# Questions on a Helical Minibinder for RimM

The target is the ribosome maturation factor RimM from Chloroflexota, possibly a single domain of it.

Target sequence: MSHGADEKHQANPKVLVGIILGTKGVYGELKIQPHTDNLDRFLPGSKLLLLDELVEIEHSRFERGNYIVKINNIDTLEQARDLQGDILEIHSEYLSSTSTDVYYYYHILDMDVWTRDGEYLGKISEIISTGSNDVYVVSGEGRDILIPALSEVVLDVDVDVRKMVVNLQEFL

Starting binder sequence, the first baseline: SEIREALRELLEELKKEFEEIIEKYPPEEASDLIIFGYIFMMGILEEEGEIELIRELDRIAVKLLRKLAEKRNQ

This is the structural model for those sequences.
């Protein structure tokens, strides 16, 4: 009760994509029963939720009504066996998205934003898509800052350290 | 100060211009024009250290861009 009102971010319901039926082979492949009409969800490069963590499909094949899938960092029979019965999901807001769109939203949201001069501006809390380019809402101490996703403004994006470098003054 | 009062008047004129842009242009073009105006005014306000006017500008721009996003989805 005490945390709900202050932590009321927009809910992002999860939708079932598949169920892990078991393992295949000894190198970490999983047998997946699909529960989606969009079979692109199992293509290599696709990102899905497993145990609330984002995972990426390395390769897949269709076999007797199921997908045999290799997921990043699941490399052994023991790891794969521990996942039997778990589910693969996607956030409902990405149901119509491609795997590239899922990558974009998951890696851009909550990214730390800095100026070229080393000033910290905040974290990306929202992406507004209405004009020729997306606009990132960067939420910092007591204010929101708008960063248009223009090549003149967004100078660098490092997805591994989750850092964006901007130069808002370039237009002035 | 005289500078602060001039900047407040400029912000009010920009707000009126933003509202006219939203009614006059399609959402995509209106968004681009509002983003340009926002960046220009932010540069001025930051250089002058006008924290309260910066907060007002941010509030205005976020509100209007969200409104435009809703119209685009119609």
């Amino acid at each position: 009760m005490s945390h709900g009102a202050d932590e009321k971010h927009q809910a992002n319901p999860k939708v079932l994509v598949g169920i892990i039926l078991g393992t295949k082979g000894v190198y970490g492949e999983l047998k997946i029963q699909p529960h989606t009409d969009n079979l692109d969800r199992f293509l290599p490069g696709s990102k899905l939720l497993l145990l609330d963590e984002l995972v990426e499909i390395e390769h897949s094949r269709f076999e007797r009504g199921n997908y045999i899938v290799k997921i990043n960092n699941i490399d052994t029979l023991e790891q794969a066996r521990d996942l039997q019965g778990d589910i693969l999901e996607i956030h409902s807001e990405y149901l119509s998205s491609t795997s590239t769109d899922v990558y974009y939203y998951y890696h851009i949201l909550d990214m730390d934003v800095w100026t070229r001069d080393g000033e910290y501006l905040g974290k990306i809390s929202e992406i507004i898509s209405t004009g020729s380019n997306d606009v990132y809402v960067v939420s910092g101490e007591g204010r929101d800052i708008l960063i248009p996703a223009l090549s003149e403004v967004v100078l660098d994006v490092d997805v591994d350290v989750r850092k964006m470098v901007v130069n808002l003054q370039e237009f002035l | 100060s005289e500078i602060r009062e001039a900047l407040r008047e400029l912000l009010e004129e920009l707000k009126k211009e933003f509202e006219e842009i939203i009614e006059k242009y399609p959402p995509e073009e209106a968004s681009d024009l509002i983003i340009f105006g926002y960046i220009f005014m932010m540069g001025i306000l930051e250089e002058e250290g006008e924290i309260e006017l910066i907060r007002e500008l941010d509030r205005i721009a976020v509100k209007l861009l969200r409104k435009l996003a809703e119209k685009r989805n119609q």

Every structure and outcome here is computed, not measured: each effect comes from comparing how a structure prediction model rates the interfaces.

## 1. Y38V

Q: Would Y38V disrupt binding to the target?

A: Yes, binding is predicted to be disrupted, and the baseline stays. Tyr38 sits on the binder's second helix, where it packs on the target's Leu146 and hydrogen-bonds to that residue's backbone. Valine cannot make that hydrogen bond and offers less surface, which probably explains the loss. The model no longer places the variant reliably, so no new contacts can be read.

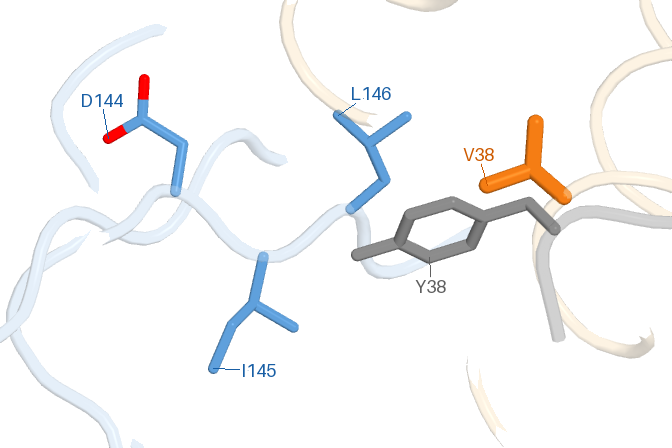
Close-up of Y38V, with the old side chain in gray, the new one in orange and target residues Asp144, Ile145 and Leu146 in blue. Each close-up shows one of several predicted models, with close polar atoms joined by dashes; the discussion ignores those that don't recur across predictions.

## 2. P27Y and A61V

Q: Does the pair P27Y and A61V leave binding intact?

A: No, it is predicted to impair binding, and the baseline is kept. Pro27, on the second helix, lightly touches the target's Thr130; Ala61, on the third, lightly touches its Leu146. Both mutations add bulk at close quarters, so crowding is a plausible cause. The variant's pose is too uncertain to confirm it, and the two effects cannot be separated.

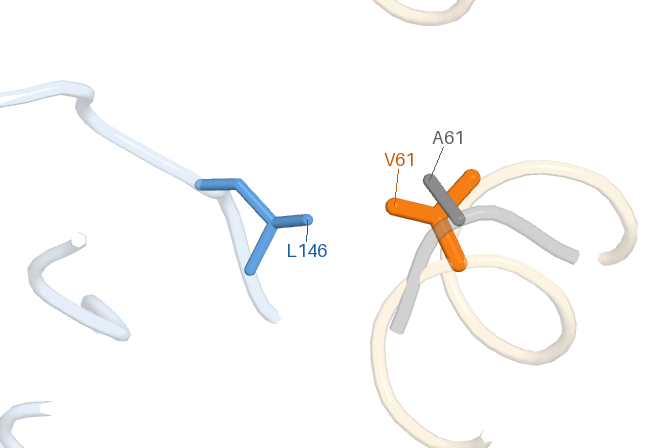
Close-up of A61V beside target residue Leu146.

## 3. L68Y

Q: Indicate whether L68Y raises, lowers, or preserves binding to the target.

A: Lowers it, by prediction; the baseline is unchanged. Leu68, on the third helix, makes only slight contact with the target's Thr130. Tyrosine is larger and carries a polar hydroxyl, and the site may not accommodate it. This is a single mutation, so the drop belongs to it, but without a dependable pose the mechanism stays open.

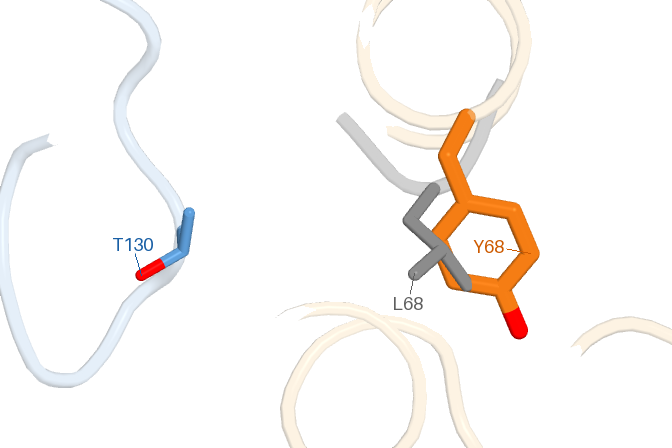
Close-up of L68Y beside target residue Thr130.

## 4. M42E, G43N, E46Y and R66Y

Q: Would swapping the baseline for the M42E, G43N, E46Y and R66Y variant improve our hit against the target?

A: No, a setback is predicted, and the baseline stands. On the second helix, Met42 brushes the target's Arg143 and Leu168, Gly43 brushes Leu172, and Glu46 hydrogen-bonds to Gln169. On the third, Arg66 forms a salt bridge with the target's Glu126. Tyrosine at 66 has no charge to offer that glutamate, a likely contributor. Four mutations arrive together, though, and no trustworthy pose apportions the blame.

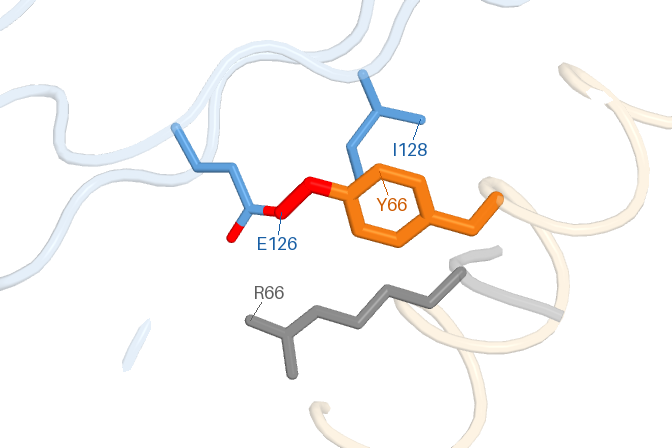
Close-up of R66Y beside target residues Glu126 and Ile128.

## 5. E28Q, Y38I, D58K and R66H

Q: Is the E28Q, Y38I, D58K and R66H variant a weaker or stronger partner for the target?

A: Weaker, it appears from the prediction, so the baseline holds. Asp58, on the third helix, pairs with the target's Arg143 and packs on Asp144. Lysine there would set positive against positive, a probable source of trouble. The set also removes Tyr38's hydrogen bond to Leu146 and alters Arg66, the partner of the target's Glu126, while Glu28 only grazes Thr130 and Gly131. The shares cannot be divided.

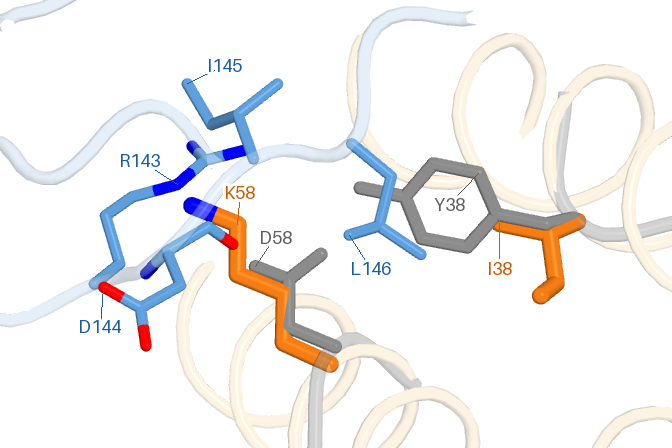
Close-up of D58K and Y38I, the variant laid onto the baseline's pose, with target residues Arg143, Asp144, Ile145 and Leu146.

## 6. S31A, Y38L, F40Y and R72K

Q: How should the S31A, Y38L, F40Y and R72K variant be ranked against the baseline in binding the target?

A: Below the reference, by prediction; nothing is carried forward. In the baseline, binder residues Ser31 and Phe40 pack on the target's Thr130 and Leu172. Arg72, near the end of the third helix, packs on Thr130 and hydrogen-bonds to the backbone of Ser129. Leucine at 38 keeps a greasy side chain but loses tyrosine's hydroxyl, which may matter here. The other three mutations could contribute too, and the model settles on no clear pose.

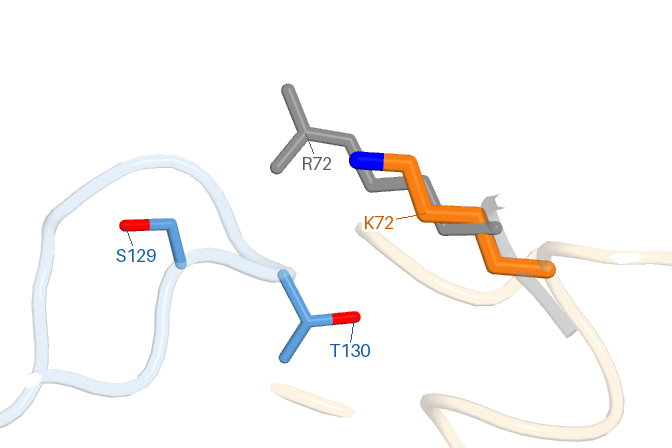
Close-up of R72K, the variant laid onto the baseline's pose, with target residues Ser129 and Thr130.

## 7. E28Y and Y38K

Q: Would E28Y and Y38K together disrupt binding to the target?

A: Yes, the prediction is disruption, and the baseline remains. Glu28 has only marginal contact with the target's Thr130 and Gly131, whereas Tyr38 packs on Leu146 and bonds to its backbone. Lysine replaces an aromatic ring with a flexible charged chain, probably a poor match for leucine. Still, the mutations are paired, and the variant's contacts are unresolved.

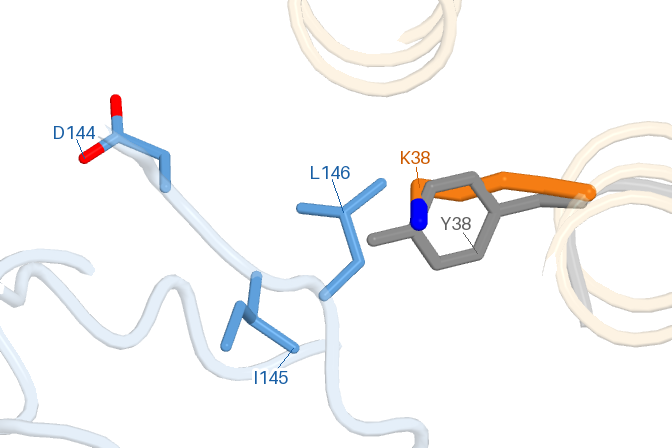
Close-up of Y38K, the variant laid onto the baseline's pose, with target residues Asp144, Ile145 and Leu146.

## 8. R66K and A69N

Q: Does the pair R66K and A69N leave binding intact?

A: No, it is predicted to impair binding, and the baseline survives. Arg66 pairs with the target's Glu126, and lysine keeps the positive charge, so charge loss cannot be the explanation. Ala69, on the same third helix, lightly touches the target's Ile128 and Thr130; asparagine adds size and polarity there. Which change matters is not something the contacts can tell us.

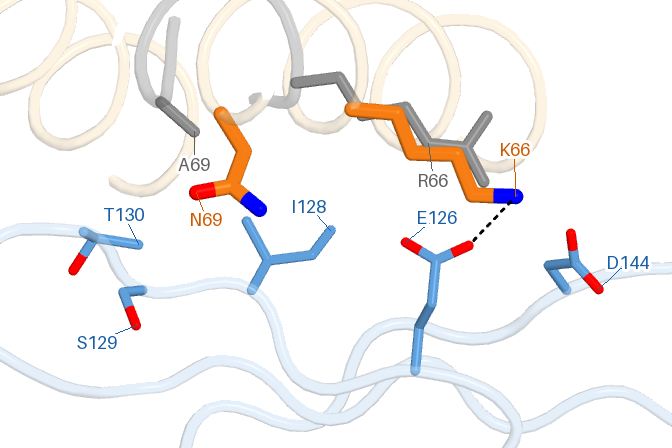
Close-up of R66K and A69N with target residues Glu126, Ile128, Ser129, Thr130 and Asp144.

## 9. I35M

Q: Indicate whether I35M raises, lowers, or preserves binding to the target.

A: Raises it, by prediction, and this variant becomes the new baseline. Ile35, on the second helix, packs on the target's Val135 and Pro148. Met35 keeps both and adds Leu146, probably because its side chain is longer and more flexible. Elsewhere, Ser31 gains a hydrogen bond to the backbone of Gly131, and Met42 and Ile54 now pack on Arg143, while Glu46 loses its bond to Gln169.

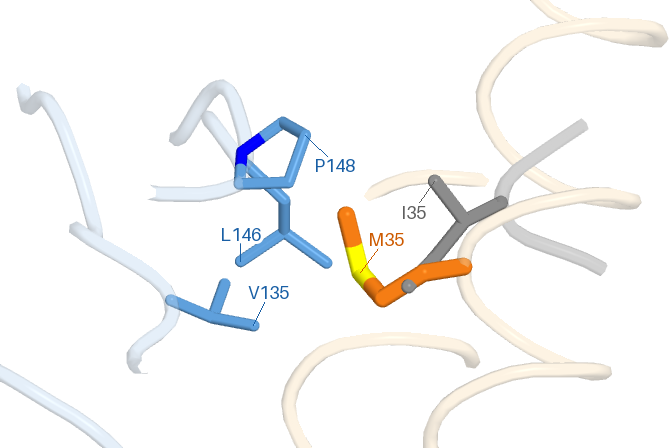
Close-up of I35M with target residues Val135, Leu146 and Pro148.

## 10. S31Y, Y38I, R55N and R72Q

Q: Would swapping the baseline for the S31Y, Y38I, R55N and R72Q variant improve our hit against the target?

A: No, a large setback is predicted, and the I35M design stays. All four original side chains hydrogen-bond to the target: Ser31 to Thr130 and Gly131, Tyr38 to Leu146, Arg55 to Gly142, and Arg72 to Thr130 and Gly131. Disturbing so many polar contacts at once probably hurts, although no single mutation can be singled out and the new pose is unclear.

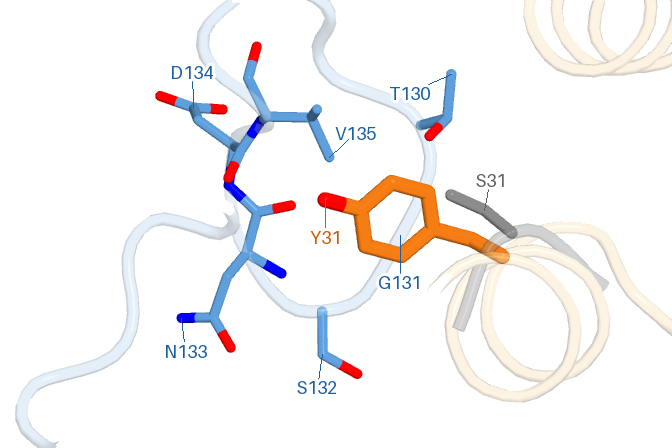
Close-up of S31Y, the variant laid onto the baseline's pose, with target residues Thr130, Gly131, Ser132, Asn133, Asp134 and Val135.

## 11. E28L, Y38V, I39V and D58Y

Q: Is the E28L, Y38V, I39V and D58Y variant a weaker or stronger partner for the target?

A: Much weaker, it appears from the prediction; the baseline is retained. Glu28 now hydrogen-bonds to the target's Ser132, Ile39 packs on Pro148, Phe171 and Leu172, and Asp58 still pairs with Arg143. Tyrosine at 58 lacks the negative charge for that pairing, a likely part of the damage. Y38V already fails alone in the starting design, so it is suspect too, but the split is unknown.

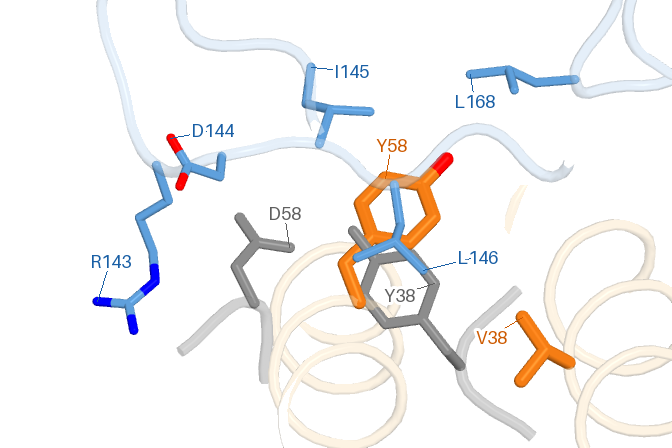
Close-up of D58Y and Y38V with target residues Arg143, Asp144, Ile145, Leu146 and Leu168.

## 12. D32P, I39V, L65Q and R72K

Q: How should the D32P, I39V, L65Q and R72K variant be ranked against the baseline in binding the target?

A: Far below the reference, the model predicts, so the baseline is untouched. Asp32 hydrogen-bonds to the target's Ser132, Ile39 packs on Pro148, Phe171 and Leu172, and Arg72 reaches Thr130 and Gly131. Leu65, on the third helix, packs on the target's Ile128, Val135 and Leu146. Polar glutamine suits that greasy patch poorly, one plausible reason among several in a mixed set.

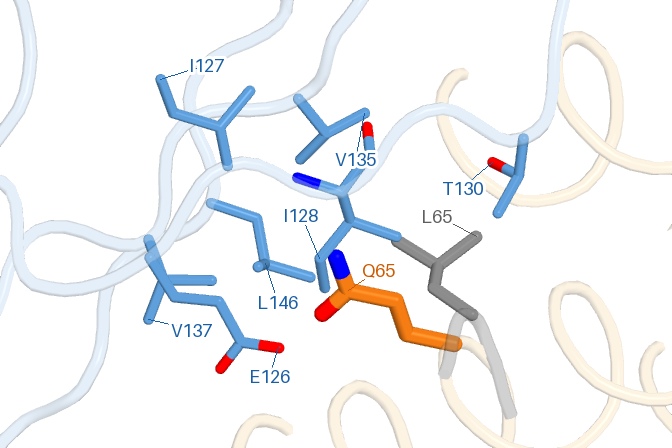
Close-up of L65Q, the variant laid onto the baseline's pose, with target residues Glu126, Ile127, Ile128, Thr130, Val135, Val137 and Leu146.

## 13. M35I and Y38I

Q: Would M35I and Y38I together disrupt binding to the target?

A: Yes, severe disruption is predicted, and the baseline keeps Met35 and Tyr38. M35I simply restores the starting residue, which the model placed confidently when Tyr38 was beside it. Suspicion therefore falls on Y38I, which removes the hydrogen bond to the target's Leu146, though the pair was not tested apart in this baseline.

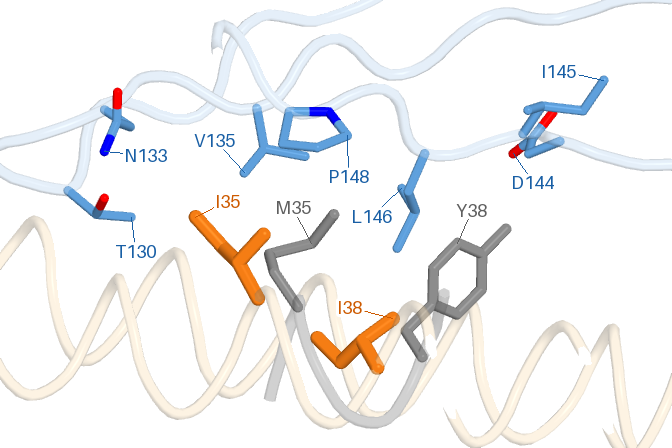
Close-up of M35I and Y38I with target residues Thr130, Asn133, Val135, Asp144, Ile145, Leu146 and Pro148.

## 14. I54A and R72Y

Q: Does the pair I54A and R72Y leave binding intact?

A: Yes, and it is predicted to improve it; both mutations enter the new baseline. On the third helix, Ala54 only skims the target's Arg143, where Ile54 packed. Tyr72 gives up arginine's hydrogen bonds to the backbone of Thr130 and Gly131 but packs on both residues, and its broad ring may suit them. Glu28 gains a backbone-to-backbone hydrogen bond with Thr130, while Ser31 and Asp32 each lose a bond to the target's backbone. The credit is shared.

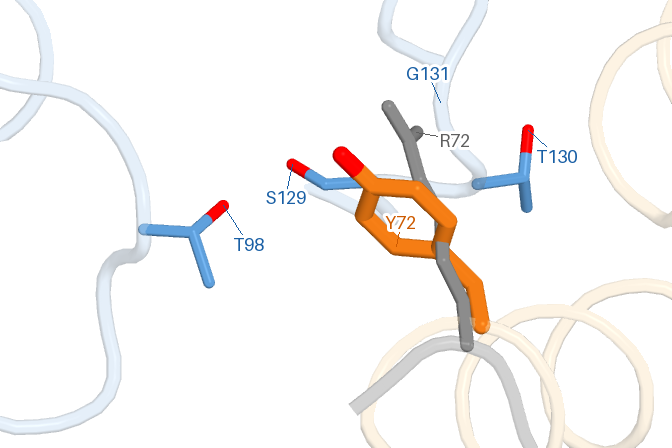
Close-up of R72Y with target residues Thr98, Ser129, Thr130 and Gly131.

## 15. Y38H and Y72Q

Q: Indicate whether Y38H and Y72Q together raise, lower, or preserve binding to the target.

A: They lower it greatly, by prediction, and the baseline stays. Tyr38 holds the target's Leu146, and Tyr72 packs on Thr130 and Gly131. Glutamine has no ring to lay against that loop, and histidine is smaller than tyrosine, so lost aromatic surface is a reasonable inference. The pose is indistinct, and the two losses cannot be weighed separately.

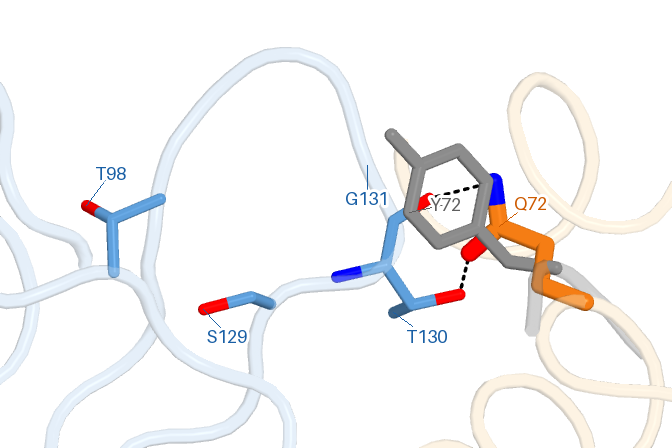
Close-up of Y72Q with target residues Thr98, Ser129, Thr130 and Gly131.

## 16. Y38W

Q: Would swapping the baseline for the Y38W variant improve our hit against the target?

A: No, a setback is predicted, and Tyr38 stays. This time the pose is readable: Trp38 packs on the target's Ile145 and Leu146, and Asp58 gains packing on Arg143. What disappears is the hydrogen bond to Leu146's backbone. Since an aromatic ring and good packing remain, that missing bond is the likeliest reason.

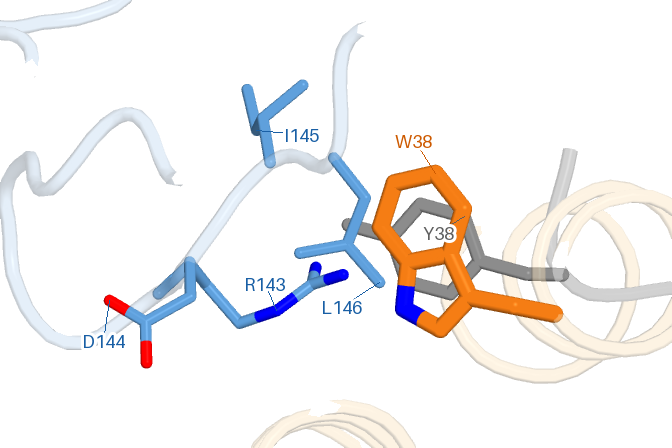
Close-up of Y38W with target residues Arg143, Asp144, Ile145 and Leu146.

## 17. S31G, I39M, M42A and V62I

Q: Is the S31G, I39M, M42A and V62I variant a weaker or stronger partner for the target?

A: Stronger, it appears from the prediction, and all four mutations join the baseline. Met39 keeps the target's Pro148 and Phe171 and adds Leu168, plausibly thanks to its longer chain. Ile62 adds Asp144 to Leu146. Gly31 and Ala42 make lighter contact than Ser31 and Met42 did, yet Asp32 now hydrogen-bonds to Asn133 and Tyr38 also bonds to Arg143. The gain belongs to the set, not to any one member.

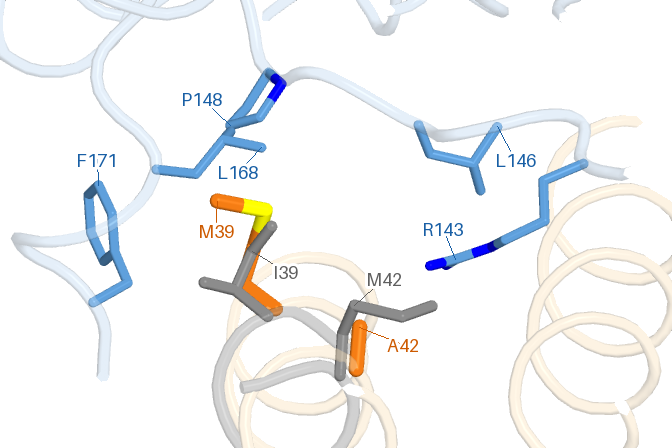
Close-up of I39M and M42A with target residues Arg143, Leu146, Pro148, Leu168 and Phe171.

## 18. E28A

Q: How should the E28A variant be ranked against the baseline in binding the target?

A: Level with the reference, by prediction, so the baseline keeps Glu28. Ala28 retains the backbone-to-backbone hydrogen bond with the target's Thr130 and the packing on Gly131, and adds Ser132. Asp32 loses its bond to Asn133's backbone. The position seems to work mainly through its backbone, which a change of side chain can leave in place.

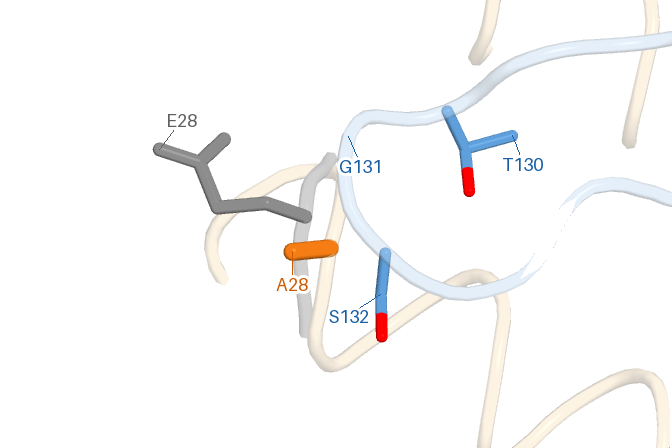
Close-up of E28A with target residues Thr130, Gly131 and Ser132.

## The best design and what this target wants

The overall best is the variant from question 17, predicted to be far better than the start. It carries S31G, I35M, I39M, M42A, I54A, V62I and R72Y.

Best binder sequence: SEIREALRELLEELKKEFEEIIEKYPPEEAGDLIMFGYMFMAGILEEEGEIELARELDRIAIKLLRKLAEKYNQ

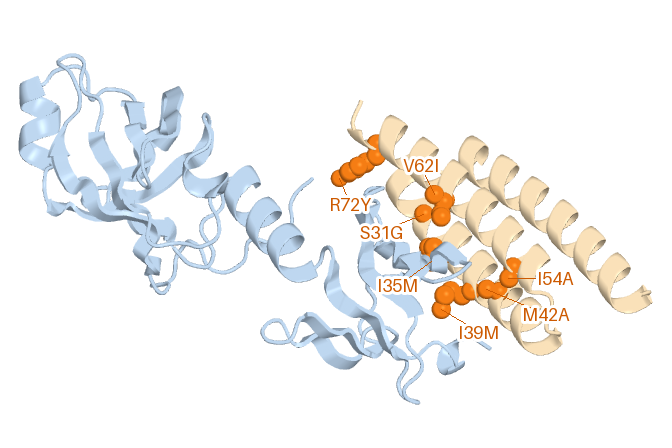
The whole complex, target in pale blue and binder in pale orange, with the side chains that differ from the start as orange spheres.

The predictions favor tyrosine at binder position 38 above all. Every replacement tried there ranks worse, and valine and tryptophan do so alone; the position appears to need both a ring and a hydrogen bond to the target's Leu146.

Around it, the greasy patch of Val135, Leu146, Pro148 and Phe171 favors long, flexible side chains. Methionine at 35 helps by itself; methionine at 39 helps within a set, while valine at 39 appears only in losing sets. Leucine at 65 and isoleucine at 62 fit the same pattern, less directly tested.

Charges should be matched: an acid at 58 for the target's Arg143, and arginine at 66 for its Glu126. Every change at these two positions sits in a losing set, so the support is suggestive, not isolated.

Near the loop at Thr130 and Gly131, tyrosine at 72 looks favorable, though its gain is shared with I54A. Position 28 tolerates alanine, whereas leucine at 68 should not become tyrosine. The predictions advise against giving up Tyr38's hydrogen bond, reversing charges, or putting polar groups into the greasy patch.